Biochemist: What surface does this antibody Fv cover on our target, a DUF1878 family protein from Bacillaceae?

Target sequence: MKDYHEAETASFHLHLLSKIMDMDKYPFTKLIIERNLTKAEYIELMDRLSLLNQQFEVQTKEGLLDFSSLLLHFAGMLTEKLEPNQTIYALKEEGVYPSLMETFITILKQTKE

Starting design: VH: QVQLQESGPGLVKPSETLSLTCTVSGFSPRGNQFHWVRQAPGKGLEWLGVINYLGMTVYNTPFTSRLTISVDTSKNQFSLKLSSVTAADTAVYYCARGEFLDIDHWGQGTLVTVSS VL: EIVLTQSPDFQSVTPKEKVTITCRASQSIGFFLHWYQQKPDQSPKLLIKHASTLMSGIPSRFSGSGSGTDFTLTINSLEAEDAATYYCQQIFSSPITFGQGTKLEIK

A model of the two together, with the target as the first chain:
């Protein structure tokens, strides 16, 4: 009974917060919420992003110019709840590893041509 | 249990196309990348390329004109086609899978001999 | 292309001794290096990922170290079943490349 009322109160408070928040400033966080990612899915995603960004930083320092294998790994690792292109743009706009995301956007624009 | 099994002809004539299929069981193709690696008799390992479940590919540079890797997610199958083969393409061919940035599951390998 | 050069190419080793295999990359690859064991007529087996992370089910006598260009695989007390060829592999950039291999035999 107590746990049920606590969950109901938390849900109500989350609803109230959603009414006053400008979620357009946080498009990646908005995706996490809207696509119903679990805490475990979020943590795994962020851990893998951190590793990709470390790889990207070393590659950039060493003068590599082709990052298509990083994009392949990023797109292939995403949960079915997330669309790769939408997620990349959301990460870029929220400022999560923005240099890596800008690099991915550049590749996506080139392949679209 | 994750399992990968290579299948295809063991003998291919020079100038023809080598064609192999990897059948994958024991996991979803999503979240995984699939590699083809070969090993000439008595030699080391040579990476050929990688594909993800979306069909995105990266090929080793010497093979870009001859190699096609494809995926059929409805069958959990990955395919390799290597055109214009020569005796230098004689090798054991492995399919392998990586979860993210590793290659941790390998098929048993299949020997392909290029000979007339 | 990143060239990985292993040392030694071949080593004959007495059981229970410590074995060290080195791998040198032609440019910095951070910690993006894996170690594989391949026994005769078998597929390669991943031992260590990201230079130092031991894979589940691999005996603790195996360890890896290094970053940048110089990496080491260590077997602290060699067992007879460790007779195999060992490969390093970089996952830093395409194309993925392997070292030429180090063959260990038991004396």

Structural biologist: A mostly helical patch, where Leu51, Val58, Leu72 and Met77 lie among polar residues such as Arg48, Gln55 and His73. The structures are computer models, and every binding effect is predicted from them, not measured. I mark antibody residues HC or LC for heavy or light chain, numbered sequentially along each; unmarked residues are the target's.

Biochemist: Evaluate HC F100Y: better binder, worse binder, or equivalent?

Structural biologist: A worse binder, by prediction. HC Phe100, in CDR-H3, nestles against Arg48, Leu51, Leu52 and Met77, and its backbone hydrogen-bonds to His73. Tyrosine keeps only Arg48 and Met77, and contacts elsewhere with Gly76 and Leu64 drop away. The added hydroxyl probably suits this greasy site poorly.

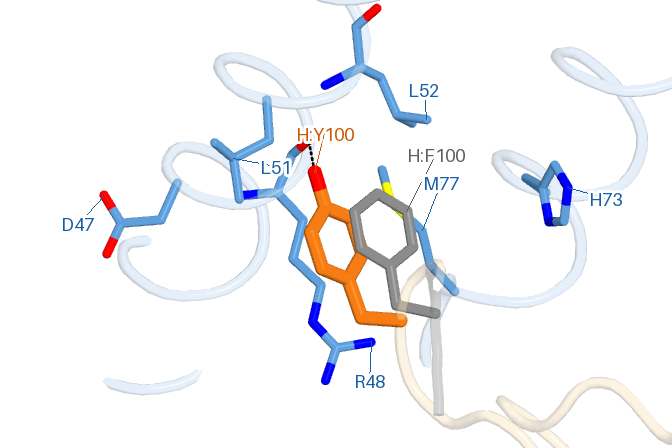
HC F100Y near Arg48, Leu51, Leu52 and Met77, with the old side chain gray, the new one orange and target residues blue. Only one of the repeated predictions is pictured each time, with dashes for its possible hydrogen bonds; the text goes by what most predictions agree on, which may be fewer bonds.

Biochemist: With LC F31M and I96W together, does the antibody attach better?

Structural biologist: Yes, it is predicted to. In CDR-L1, LC Phe31 rests on Leu51 and Gln54, which methionine only grazes. In CDR-L3, LC Ile96 has no consistent contact, whereas tryptophan reaches His73. HC Asn32 and HC Gln33 also gain contacts with Gly76, while HC Leu54 eases off Ala75. The larger ring may fill a gap, but neither mutation can be credited separately. This variant becomes the working design.

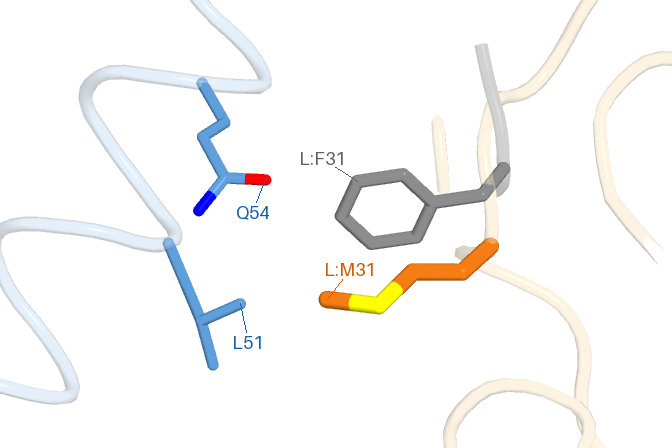
LC F31M beside target Leu51 and Gln54.

Biochemist: What happens to binding when it also carries HC G98A?

Structural biologist: Predicted binding improves. Neither residue at this CDR-H3 position keeps contact with the target, so the contacts don't explain it. Alanine restricts the backbone more than glycine and might steady the loop. It joins the working design.

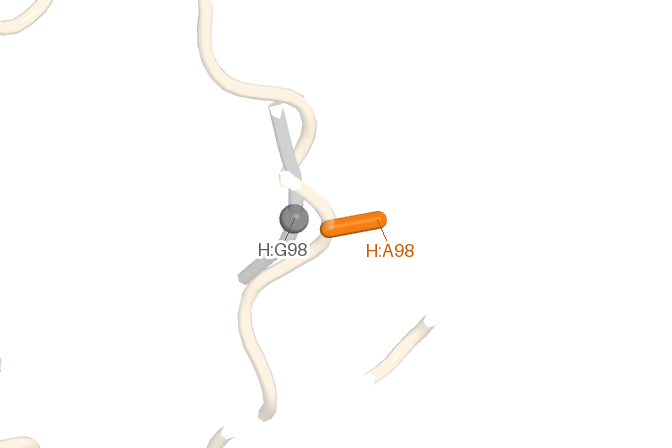
HC G98A, with no target residue close enough to draw.

Biochemist: Is binding impaired by HC L54F?

Structural biologist: No, it's preserved in the model. HC Leu54, in CDR-H2, skims Ala75 and Pro84, and phenylalanine settles against both. HC Gln33 gains a hydrogen bond to Gly76, but HC Tyr53 loses Gly76 and HC Phe100 loses His73. These changes may cancel. Leucine stays.

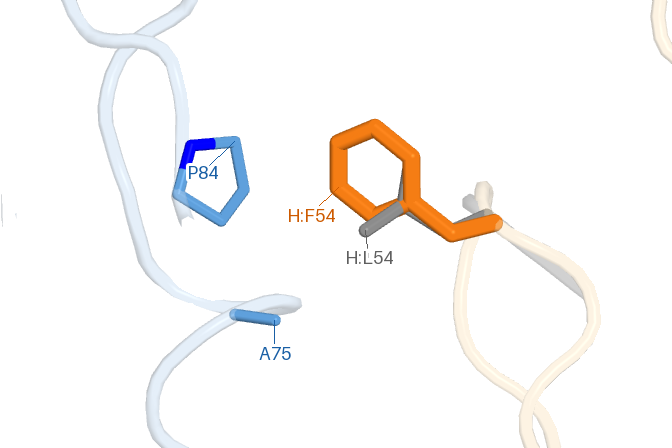
HC L54F beside target Ala75 and Pro84.

Biochemist: Is LC F92Y favourable or unfavourable for binding?

Structural biologist: Neither; the prediction looks neutral. LC Phe92, in CDR-L3, lies against Val58 and Gln59, with a backbone hydrogen bond to Gln59. Tyrosine retains all that and adds hydrogen bonds to both residues' backbones, perhaps only repaying the cost of shedding water. It isn't carried forward.

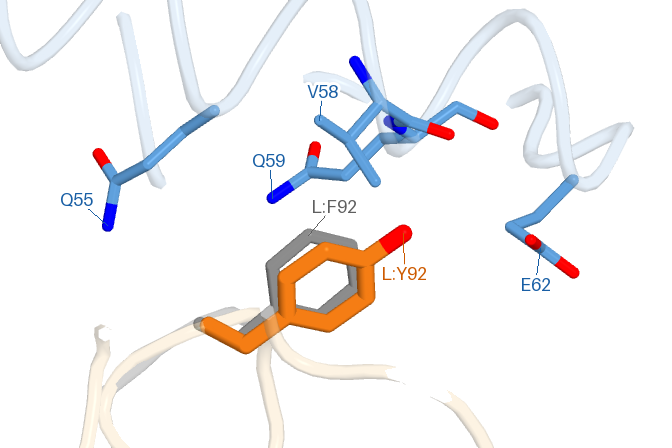
LC F92Y with target Gln55, Val58, Gln59 and Glu62.

Biochemist: Tell me what HC E99Y does to affinity.

Structural biologist: It lowers the computed affinity. HC Glu99, in CDR-H3, forms a salt bridge with Arg48, though it sits near the like-charged Glu44. Tyrosine hydrogen-bonds to both and leans on Arg48. The charge pair apparently matters more than relieving the repulsion, so glutamate remains.

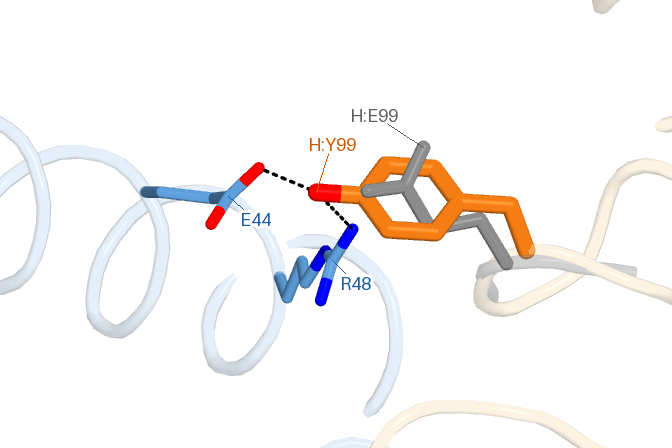
HC E99Y with target Glu44 and Arg48.

Biochemist: How does HC F100N compare: better, worse, or equivalent?

Structural biologist: A far worse binder, as modelled. In the working design, HC Phe100 touches Arg48, Leu51, Leu52, His73 and Met77; asparagine reaches only Arg48. New contacts from HC Gln33 to Leu72 and His73 don't rescue it. Taken with the tyrosine result, this suggests the site needs a large, nonpolar side chain.

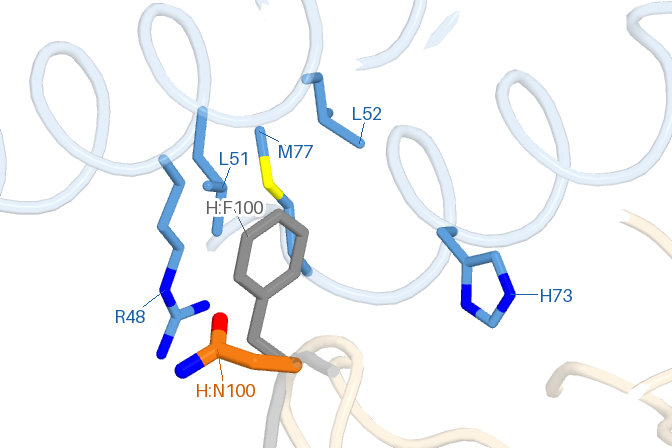
HC F100N among target Arg48, Leu51, Leu52, His73 and Met77.

Biochemist: Could you say whether the antibody attaches better after LC F32L plus F92D?

Structural biologist: No, it is expected to attach far less well. LC Phe32, in CDR-L1, covers Leu51, Gln54 and Gln55, while LC Phe92 covers Val58 and Gln59. The variant can't be placed reliably on the target, so its contacts are unknown. Removing two rings and putting a charge near Val58 could both hurt, but I can't divide the blame. Neither mutation is kept.

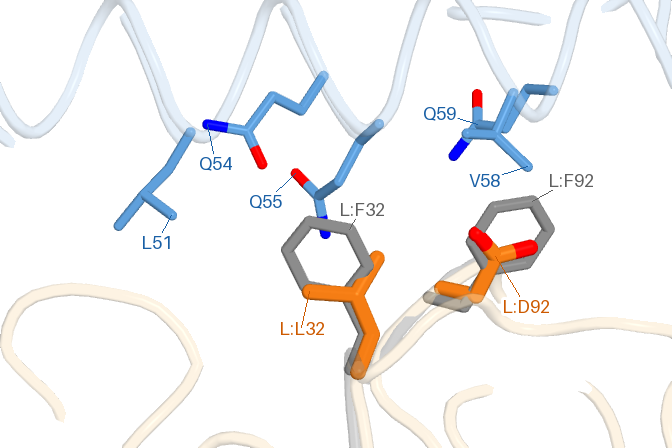
LC F32L and F92D, laid onto the earlier design's pose, near target Leu51, Gln54, Gln55, Val58 and Gln59.

Biochemist: What happens to binding with LC F92L?

Structural biologist: It improves, according to the prediction. Leucine keeps phenylalanine's contacts with Val58 and Gln59 and adds Gln55 and Leu64. LC Gln27 also gains hydrogen bonds to Glu62 and contact with Leu64. A branched hydrophobic side chain seems to fit here better than either aromatic ring. This is now the working design.

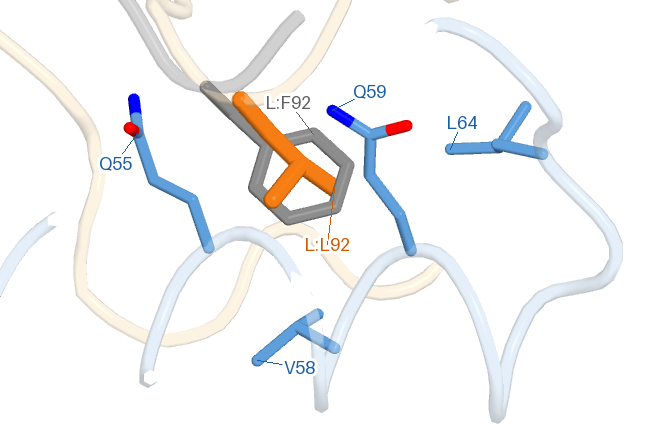
LC F92L with target Gln55, Val58, Gln59 and Leu64.

Biochemist: Does HC R30G impair binding?

Structural biologist: No, predicted binding holds. HC Arg30, in CDR-H1, rests against the target's loop residue Glu80 without a salt bridge. Glycine gives up that contact, which seems to contribute little. With nothing gained, arginine stays.

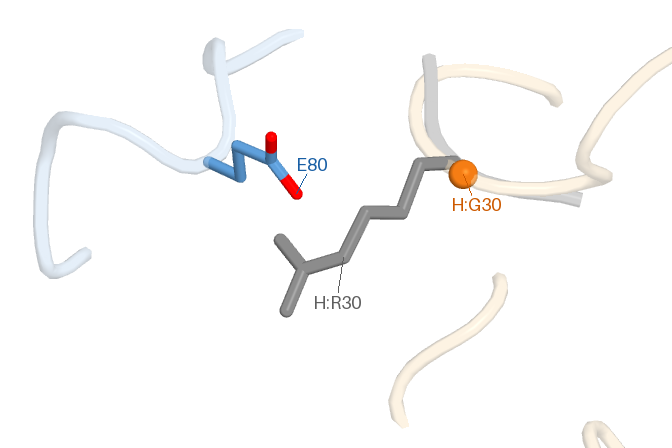
HC R30G beside target Glu80.

Biochemist: State whether LC G30E is favourable or unfavourable.

Structural biologist: Neither; it computes as neutral. LC Gly30, in CDR-L1, just brushes Val58. Glutamate contacts Val58 and Gln54 and hydrogen-bonds to the latter, while HC Leu101 and LC Phe32 pick up Leu51. Partly burying a charge may offset those gains. The working design is unchanged.

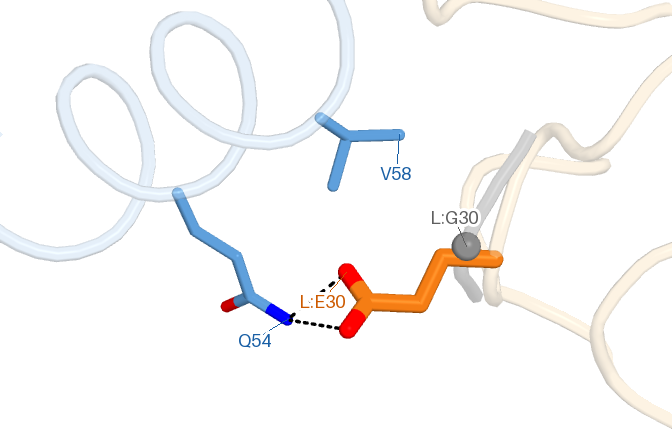
LC G30E beside target Gln54 and Val58.

Biochemist: What does LC S28R do to affinity?

Structural biologist: It leaves modelled affinity about the same. LC Ser28, in CDR-L1, touches Glu62 and hydrogen-bonds to it through the backbone, which needs no particular side chain. Arginine does likewise without forming a salt bridge, and LC Gln27 loses one bond to Glu62. Serine is retained.

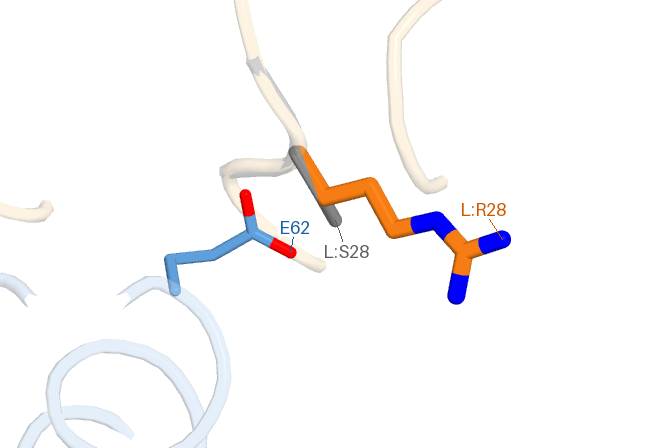
LC S28R beside target Glu62.

Biochemist: Evaluate LC G30F: better, worse, or equivalent?

Structural biologist: Equivalent, by prediction. Phenylalanine turns glycine's glancing contact with Val58 into fuller packing. As with glutamate, extra contact here brings no clear benefit, so glycine stays.

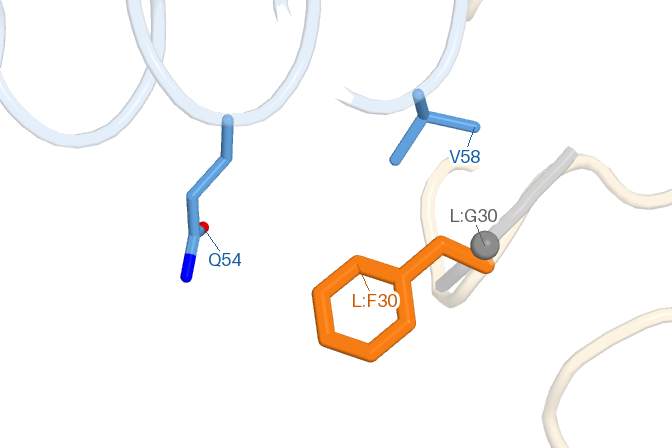
LC G30F beside target Gln54 and Val58.

Biochemist: After HC N52H with L101I, does it attach better?

Structural biologist: No, less well in the model. HC Asn52, in CDR-H2, sits against Leu72 and Gly76 and hydrogen-bonds to the Leu72 backbone. Histidine keeps only the packing against Leu72. In CDR-H3, isoleucine keeps HC Leu101's contact with His73 and adds Gln55. The lost hydrogen bond is a plausible cause, though neither mutation is tested alone. Both are dropped.

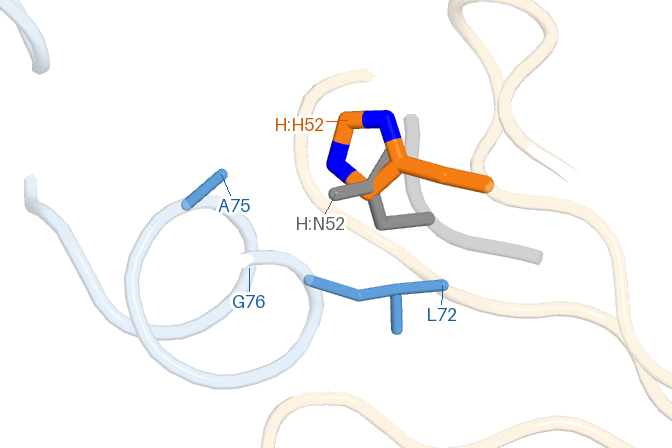
HC N52H with target Leu72, Ala75 and Gly76.

Biochemist: What happens when the antibody carries HC G31V and N52R?

Structural biologist: Predicted binding deteriorates sharply, and the antibody sits differently. HC Gly31, in CDR-H1, normally shares a backbone-to-backbone hydrogen bond with Gly76; valine instead touches Leu72. Arginine trades HC Asn52's contacts with Leu72 and Gly76 for a salt bridge to Glu83. The added bulk may prevent a close approach to this helix, with either or both responsible. Neither is kept.

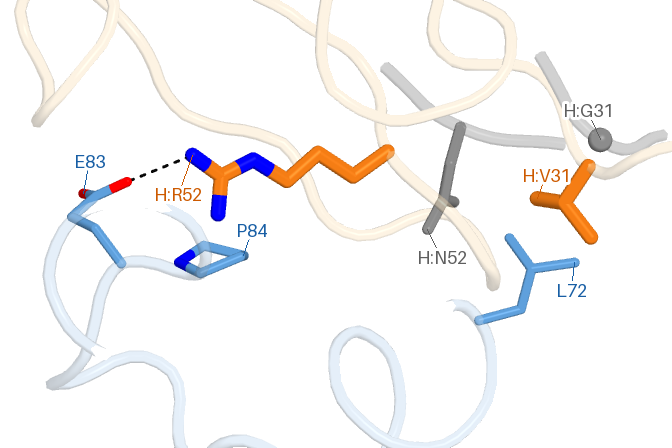
HC G31V and N52R, with the old binder laid onto the new pose, near target Leu72, Glu83 and Pro84.

Biochemist: Which design is best overall?

Structural biologist: The one with HC G98A and LC F31M, F92L and I96W. It is predicted to bind far better than the start, and its interface is modelled with confidence.

Final sequence: VH: QVQLQESGPGLVKPSETLSLTCTVSGFSPRGNQFHWVRQAPGKGLEWLGVINYLGMTVYNTPFTSRLTISVDTSKNQFSLKLSSVTAADTAVYYCARAEFLDIDHWGQGTLVTVSS VL: EIVLTQSPDFQSVTPKEKVTITCRASQSIGMFLHWYQQKPDQSPKLLIKHASTLMSGIPSRFSGSGSGTDFTLTINSLEAEDAATYYCQQILSSPWTFGQGTKLEIK

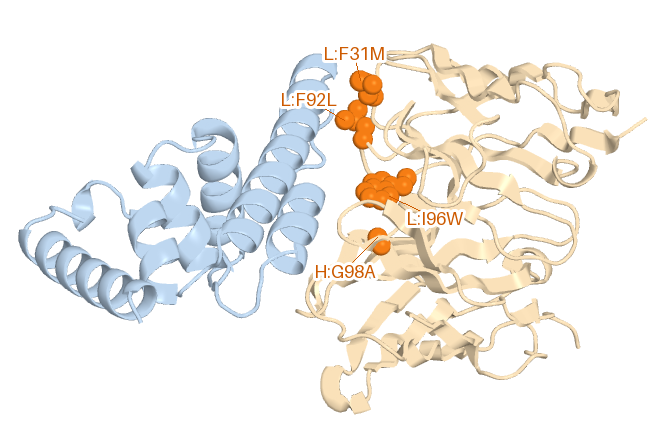
The whole final complex, target pale blue and binder pale orange, with side chains that differ from the start as orange spheres.

Biochemist: So what does this target want from a binder?

Structural biologist: The predictions favour phenylalanine at HC 100 against Leu51, Leu52 and Met77, with glutamate at HC 99 pairing with Arg48. They prefer leucine to an aromatic ring at LC 92, and alanine to glycine at HC 98. LC Trp96 on His73 is favoured in combination with LC Met31. Paired mutations also suggest keeping the small HC Gly31 and hydrogen-bonding HC Asn52 near Gly76 and Leu72, and the ring of LC Phe32 over Gln54 and Gln55.

HC 30, HC 54, LC 28 and LC 30 tolerate the mutations tried, without clear gain. The models argue against adding polarity at HC 100, giving up the Arg48 salt bridge and, less certainly, placing a charge at LC 92 or crowding the helix around Gly76.